Scientist: The target is phosphoglycerate mutase from Deinococcus.

Target sequence: MTRTRHLIKHARPAPTPGVPAHHWPAHPHGLTGVPTLAARLNPTPGVVIRSEELKAEQTAAALARTLGVPARRMLGLHEHLRYTVPCGTQTDFDARVAEFFAQPTRCVMGEESADLARARYHAAVTATMGAHPHPCVAVVAHGTVIRLLAAHLTGQNAHPLWRHLDFLGHLTVPWPT

Starting minibinder: SKEEKEEELENLIQYAERIKEQIEEAKEEYEEIKKSSSSNKEKLLKVLNFEIKNLTLALKHLKKKIKEFAEES

A model of the two together, with the target as the first chain:
Amino acid sequence: MTRTRHLIKHARPAPTPGVPAHHWPAHPHGLTGVPTLAARLNPTPGVVIRSEELKAEQTAAALARTLGVPARRMLGLHEHLRYTVPCGTQTDFDARVAEFFAQPTRCVMGEESADLARARYHAAVTATMGAHPHPCVAVVAHGTVIRLLAAHLTGQNAHPLWRHLDFLGHLTVPWPT
Amino acid sequence: SKEEKEEELENLIQYAERIKEQIEEAKEEYEEIKKSSSSNKEKLLKVLNFEIKNLTLALKHLKKKIKEFAEES
């Protein structure tokens, strides 16, 4: 029986000085797009599962309220761990990202390699589908891990498809693949 | 710069403390799931164990950076 998972990027965050990105909330204005997102999710999810990060929690809560379904947390859905990546120019960031995708087995950016971040996220999404036996499950998480998993599932190179998944953007993927 | 270095060191320490909290949360959930009768138990425990291992590696990398940063002062 084929099921569906919607892989959803959290709403725009409200960065807080001195606070790691992991703890940033969703910006209130970033949540105004949730009703539009909800209308586009086809099939309609029976449950919203979210990462442990606050911005994902707040996005998932808004989405679950709009859809009239429960929201639940799954550990391991957090973003690529990159606490040590400095703020710099877009050019500097793009160079780090290129190296990250070019060397997926090595920890060349932040605290996780691309392969480890993908594998950890993939395992958590798989366990989510098993724990929540709805025909359709929405999973609210983060841009890098979503892109890594999508590339893995399609056999595509993640780097040439380095396009920002917009805040509240989503990918609809059959399960099992 | 002295102020910039001190702020960066404080940030790194704060990040390390947060990873420690994530590890503890995952360990607590591991023990909770271990006691449960969930049909998905085996997969959930595997995910939590993998999360703990991944976070532990991340913490190790961050602690090494903290040590190197502190020694440069």

Every structure and binding outcome here is computed rather than measured.

The first step is Gln22Met/Lys43Asp in the binder. Gln22 grazes target His78 and Tyr83, while Lys43 has no stable partner. What happens?

Colleague: The pair is predicted to improve binding and becomes the incumbent. Met22 rests against target His78, while Asp43 stays free. A flexible nonpolar chain may suit that ring, though either substitution could contribute.

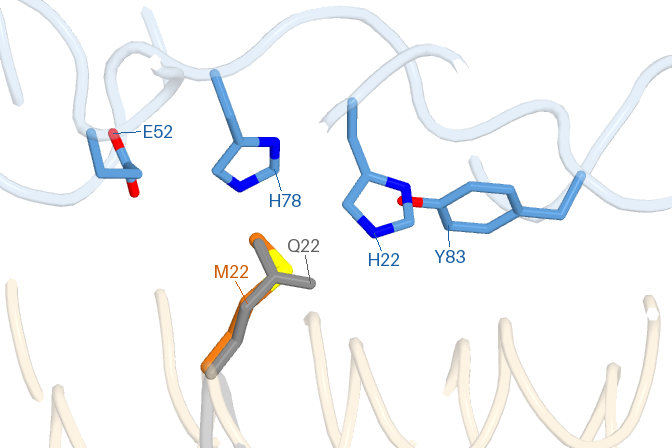
Gln22Met near target His78 and Tyr83, with the old side chain gray, the new orange and target residues blue. These views use one predicted model apiece and draw its polar contacts as dashes; a bond that most other predictions lack is treated as absent in the text.

Scientist: And Arg18Lys/Ala26Val/Asn54His? On the target, Arg18 meets His22, Ala26 brushes Leu75, and Asn54 touches Leu116 and hydrogen-bonds to Glu112.

Colleague: That ranks lower and is dropped. Lys18 meets target His23, Val26 meets Leu75, and His54 bonds to Leu116's backbone. Losing the Glu112 bond may be the cost.

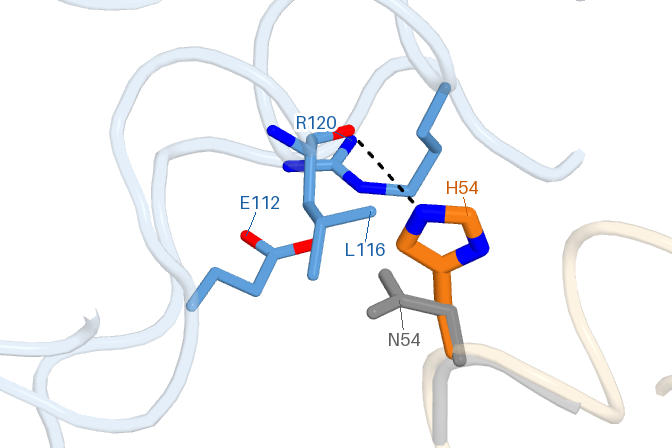
Asn54His with target Glu112, Leu116 and Arg120.

Scientist: What about Tyr15Asn/Ile19Ala/Phe50Leu? Tyr15 lies against target Pro20 and Tyr83, Ile19 against Tyr83, and Phe50 against Leu116, Ala119 and Arg120.

Colleague: It is expected to be a stronger binder, so all three carry forward. Ala19 and Leu50 make less contact, but Asn15 hydrogen-bonds to target His22 and Tyr83's backbone. Its small amide plausibly suits that loop's exposed polar groups.

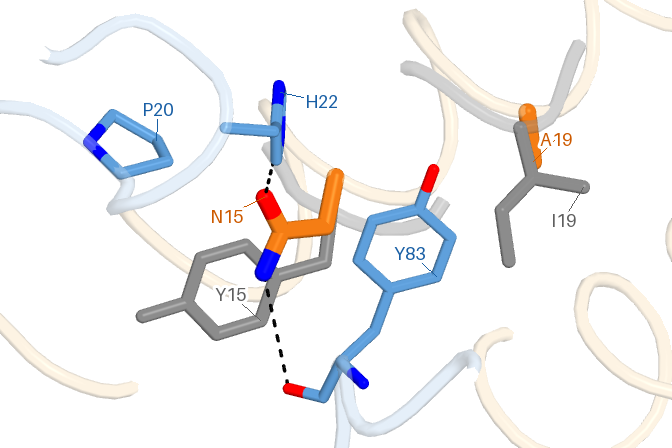
Tyr15Asn/Ile19Ala with target Pro20, His22 and Tyr83.

Scientist: Next is Glu25Pro/Ala26Phe/Leu50Ala. Glu25 forms a salt bridge with target Arg73 and touches Leu75, Ala26 skims Leu75, and Leu50 leans on Arg120.

Colleague: These are predicted to impair binding severely, and the incumbent stays. The binder shifts: Pro25 loses contact, Phe26 reaches target His78 and Leu81, and Ala50 meets Leu116. Proline probably distorts the first helix, and phenylalanine may crowd the interface.

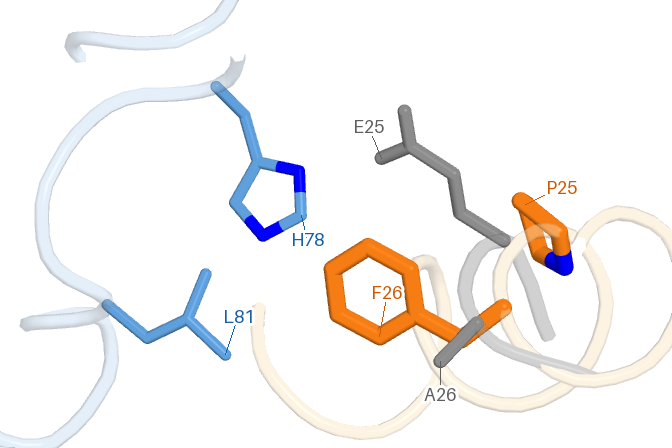
Glu25Pro/Ala26Phe near target His78 and Leu81, with the designs overlaid.

Scientist: How about Glu25Asp/Ala26Asp/Glu51Gly? Besides those same contacts at 25 and 26, Glu51 hydrogen-bonds to target His78, close to the like-charged Glu52.

Colleague: It ranks far lower and is discarded. Asp25 and Gly51 hold no lasting contacts, and Asp26 only grazes target Leu75. Glycine forfeits the histidine bond and may loosen the second helix, while aspartate seems a poor neighbor for leucine.

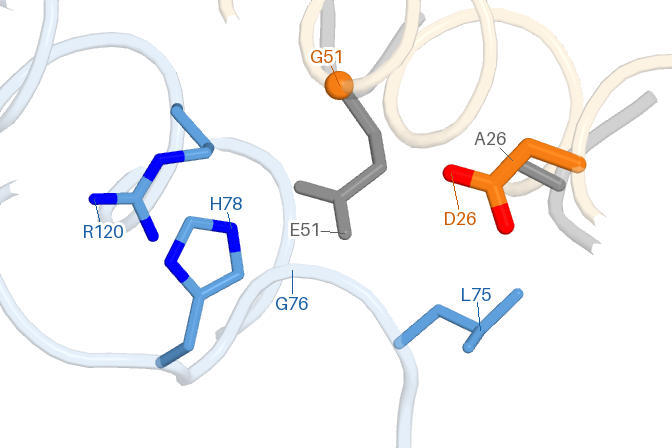
Ala26Asp/Glu51Gly with target Leu75, Gly76 and His78.

Scientist: Then Arg18Ile/Val47Ala/His61Ala? Arg18 contacts target His22, Val47 sits on Ala123 and Ala124, and His61 meets Glu111.

Colleague: This set is predicted to strengthen binding and becomes the incumbent. Ile18 spans target Pro20, His22 and His23, Ala47 keeps Ala123, and Ala61 makes only glancing contact. Nonpolar coverage of those rings may help, though it isn't isolated, and binder Asn15 loses its histidine bond.

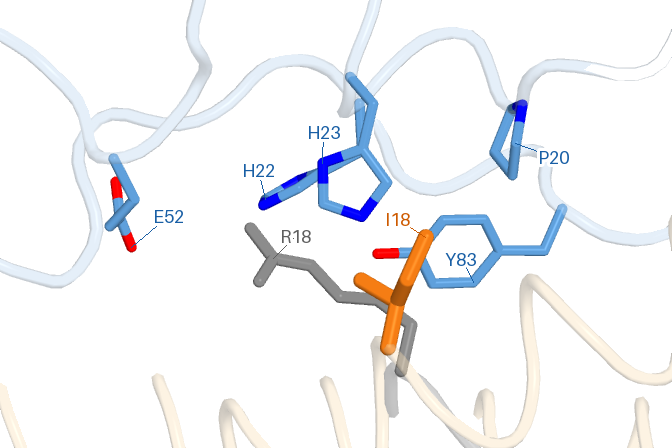
Arg18Ile with target Pro20, His22 and His23.

Scientist: What of Ile18Thr/Glu25Gln/Leu44Val? Ile18 covers those rings, Glu25 pairs with target Arg73, and Leu44 touches Ala127.

Colleague: Predicted binding holds level, so the incumbent remains. Thr18 hydrogen-bonds to target His23, Gln25 keeps Leu75, and Val44 keeps Ala127. The salt bridge at 25 looks dispensable, unless the new bonding compensates.

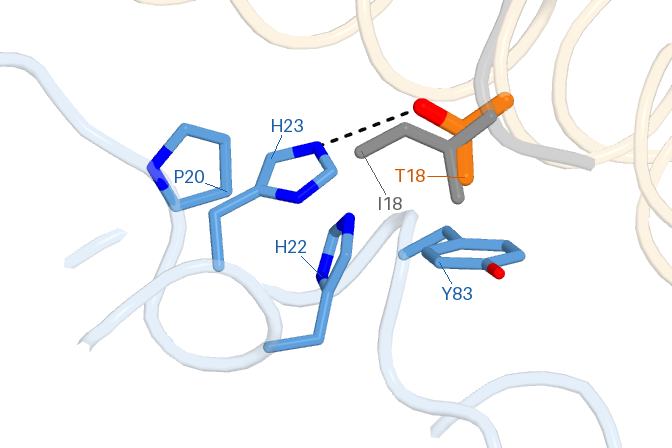
Ile18Thr with target Pro20, His22 and His23.

Scientist: And Asn15Phe/Met22Val/Ala58Lys? Asn15 bonds to target Tyr83's backbone, Met22 lies against His22 and His78, and Ala58 meets Glu111.

Colleague: It is expected to be a much weaker binder and is set aside. No reliable bound arrangement emerges, so contacts can't explain it. Phenylalanine cannot replace the amide's bond, valine has less reach, and lysine adds bulk; any might matter.

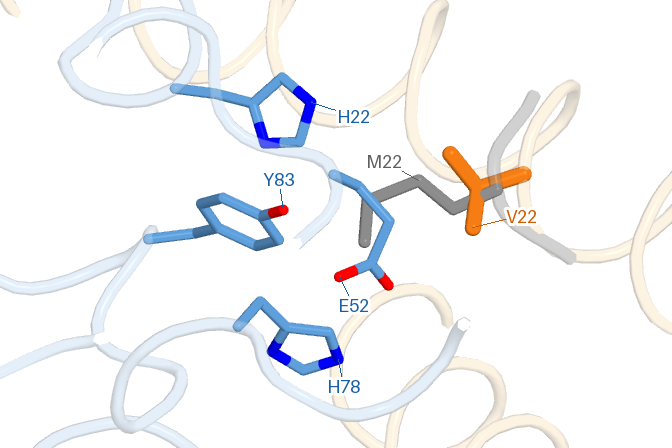
Met22Val overlaid on the incumbent's pose, near target His22 and His78.

Scientist: Now Lys35Ser/Asn40Ala/Leu62Ile. Lys35 has no regular partner, Asn40 bonds to target Ala127's backbone and touches Gly130, and Leu62 meets Tyr83 and Thr84.

Colleague: The ranking hardly moves, and none is kept. Ser35 stays free, Ala40 touches target Gly130 and Ala131, and Ile62 retains Tyr83. The binder loop's hydrogen bond appears optional.

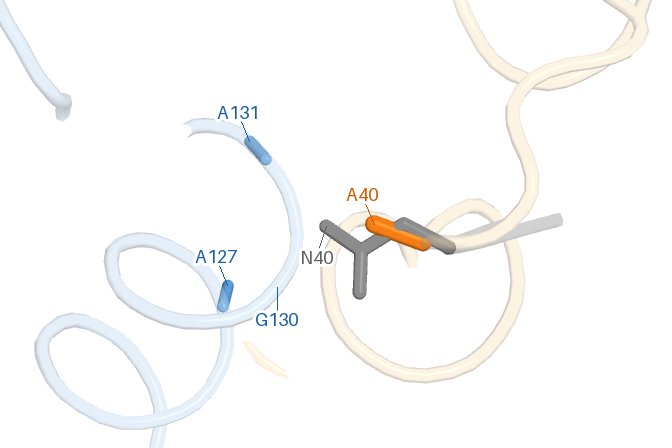
Asn40Ala with target Ala127, Gly130 and Ala131.

Scientist: What follows from Met22Phe/Ala47Gly/Leu62Met? Met22 contacts target His22 and His78, Ala47 contacts Ala123, and Leu62 contacts Tyr83 and Thr84.

Colleague: Predicted binding is similar, leaving the incumbent in place. Phe22 reaches target His22, Glu52 and Leu75, Gly47 skims Ala123, and Met62 keeps Tyr83. Position 22 apparently has room for another large nonpolar group.

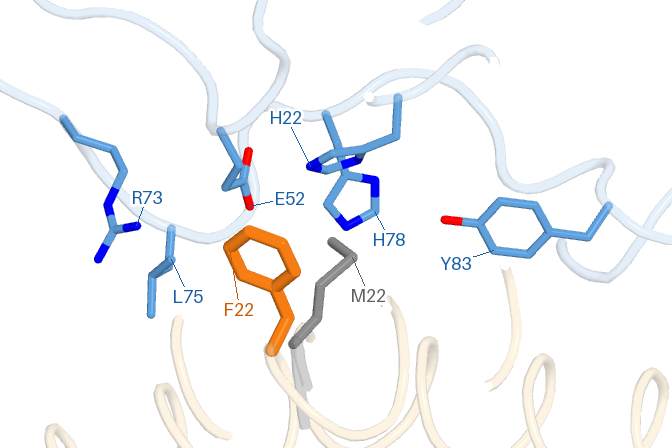
Met22Phe with target His22, Glu52, Leu75 and His78.

Scientist: And Asn40Thr/Asp43Gln? Asn40 has its backbone bond to target Ala127, which Asp43 now also touches.

Colleague: They rank alongside the incumbent and aren't adopted. Thr40 touches target Gly130 without the bond, and Gln43 extends to Thr126. This edge seems permissive.

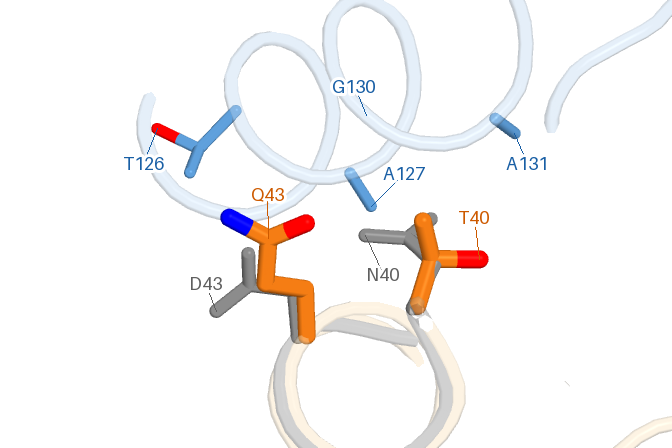
Asn40Thr/Asp43Gln with target Thr126, Ala127 and Gly130.

Scientist: How does Ala47Leu/Leu62Thr fare? Ala47 sits on target Ala123, and Leu62 on Tyr83 and Thr84.

Colleague: No real change is predicted, so the incumbent stands. Leu47 adds target Ala124 and Ala127, while Thr62 withdraws to light contact. A gain could be offsetting a loss.

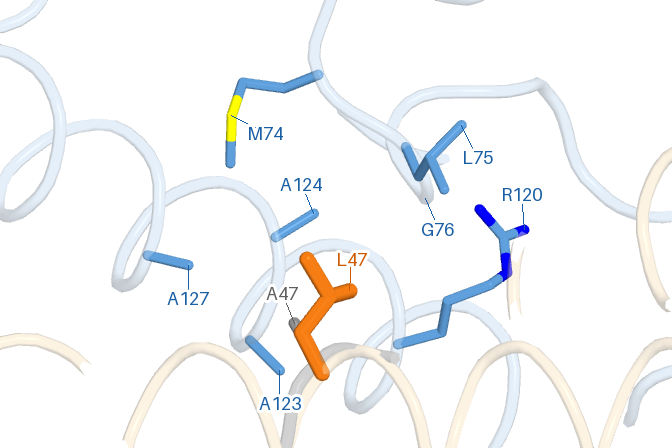
Ala47Leu with target Ala123, Ala124 and Ala127.

Scientist: Suppose it is Glu29Gln/Ala47Leu instead? Ala47 starts on target Ala123 again, while Glu29 pairs with Arg73 and touches Leu75.

Colleague: That also ranks level and is left behind. Gln29 keeps only target Leu75, and Leu47 covers Leu75 and the same alanines. Two level results suggest extra bulk at 47 buys little.

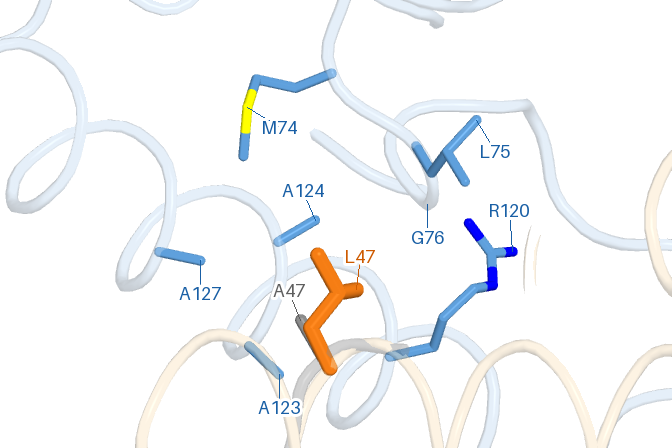
Ala47Leu with target Leu75, Ala123, Ala124 and Ala127.

Scientist: What about Leu12Val/Glu51His? Leu12 meets target Thr84, and Glu51 bonds to His78 beside Gly76 and Glu52.

Colleague: Expected binding is about the same, and the incumbent holds. Val12 brushes target Tyr83, while His51 preserves the His78 bond and adds Leu75. Given the earlier glycine result, that bond may matter more than charge.

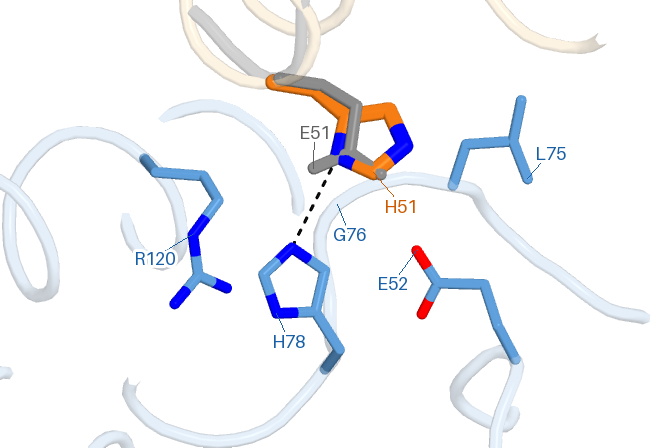
Glu51His with target Glu52, Leu75, Gly76 and His78.

Scientist: And Asp43Leu/Leu48Gln? Asp43 lies against target Ala127, and Leu48 against Leu75.

Colleague: The pair ranks much like the incumbent and isn't retained. Leu43 adds target Thr126, and Gln48 still touches Leu75 while bonding to its backbone. That bond may pay for the added polarity.

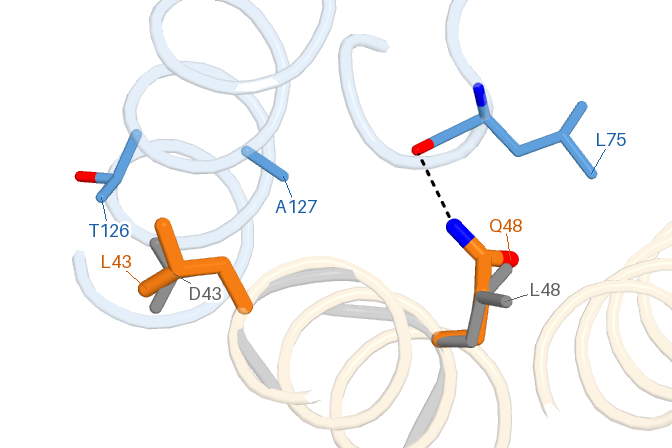
Asp43Leu/Leu48Gln with target Leu75, Thr126 and Ala127.

Scientist: Next, Gln14His/Leu50Met/Leu55Glu. These binder positions currently touch target Pro20, Arg120 and Leu81, respectively.

Colleague: Predicted binding barely changes, so nothing carries forward. His14 keeps target Pro20, Met50 adds Ala119, and Glu55 hydrogen-bonds to His78 and Tyr83. Binder Met22 loses its His78 contact and Glu29 its salt bridge, perhaps cancelling any benefit.

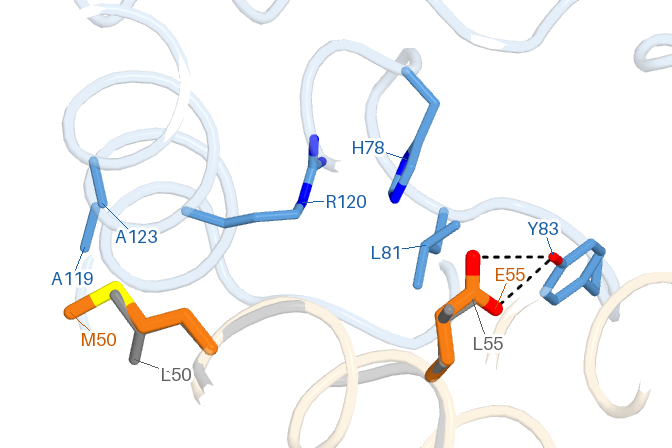
Leu50Met/Leu55Glu with target His78, Tyr83, Ala119 and Arg120.

Scientist: And Gln14Ser/Ile18Leu? Gln14 meets target Pro20, and Ile18 covers Pro20, His22 and His23.

Colleague: It ranks about equally, and the incumbent stays. Ser14 keeps target Pro20, while Leu18 trades His23 for Tyr83. Either nonpolar shape seems to fit.

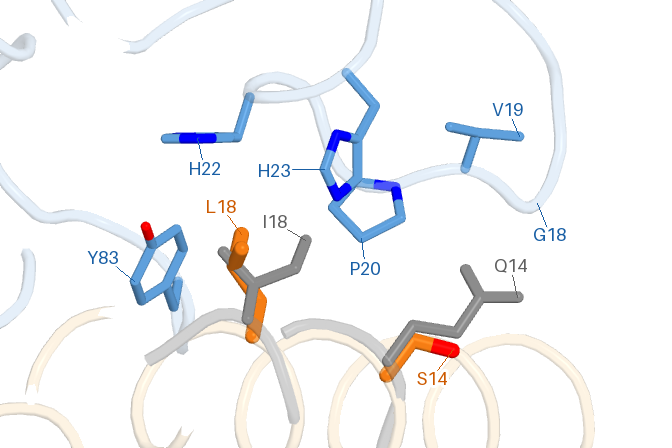
Gln14Ser/Ile18Leu with target Pro20, His22, His23 and Tyr83.

Scientist: Which design is best overall?

Colleague: The one from the sixth step, carrying Tyr15Asn/Arg18Ile/Ile19Ala/Gln22Met/Lys43Asp/Val47Ala/Phe50Leu/His61Ala. It ranks far higher than the start, with a confidently modelled interface.

Final sequence: SKEEKEEELENLIQNAEIAKEMIEEAKEEYEEIKKSSSSNKEDLLKALNLEIKNLTLALKALKKKIKEFAEES

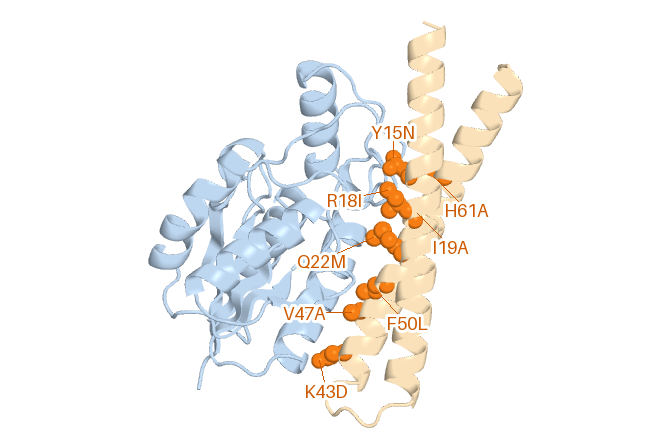
The final complex, with the target pale blue, the binder pale orange and substituted side chains as orange spheres.

Scientist: So what does this target want from a binder?

Colleague: Substitutions came in groups, so individual credit is tentative. On the binder's first helix, the predictions favor Asn15 bonding to target Tyr83's backbone, isoleucine or leucine at 18 against Pro20 and His22, and a large nonpolar residue at 22. Threonine also serves at 18. Glutamates at 25 and 29 face target Arg73 and Leu75, though either can become glutamine.

On the second helix, they favor a hydrogen-bonding residue at 51 for target His78, Asn54 for Glu112, and leucine or methionine at 50 against Arg120. Binder positions 40, 43, 47 and 62 tolerate variety.

They argue against proline or aspartate at 25, glycine at 51, the Asn15Phe/Met22Val/Ala58Lys combination, and enlarging Ala26, since every step that does so ranks lower.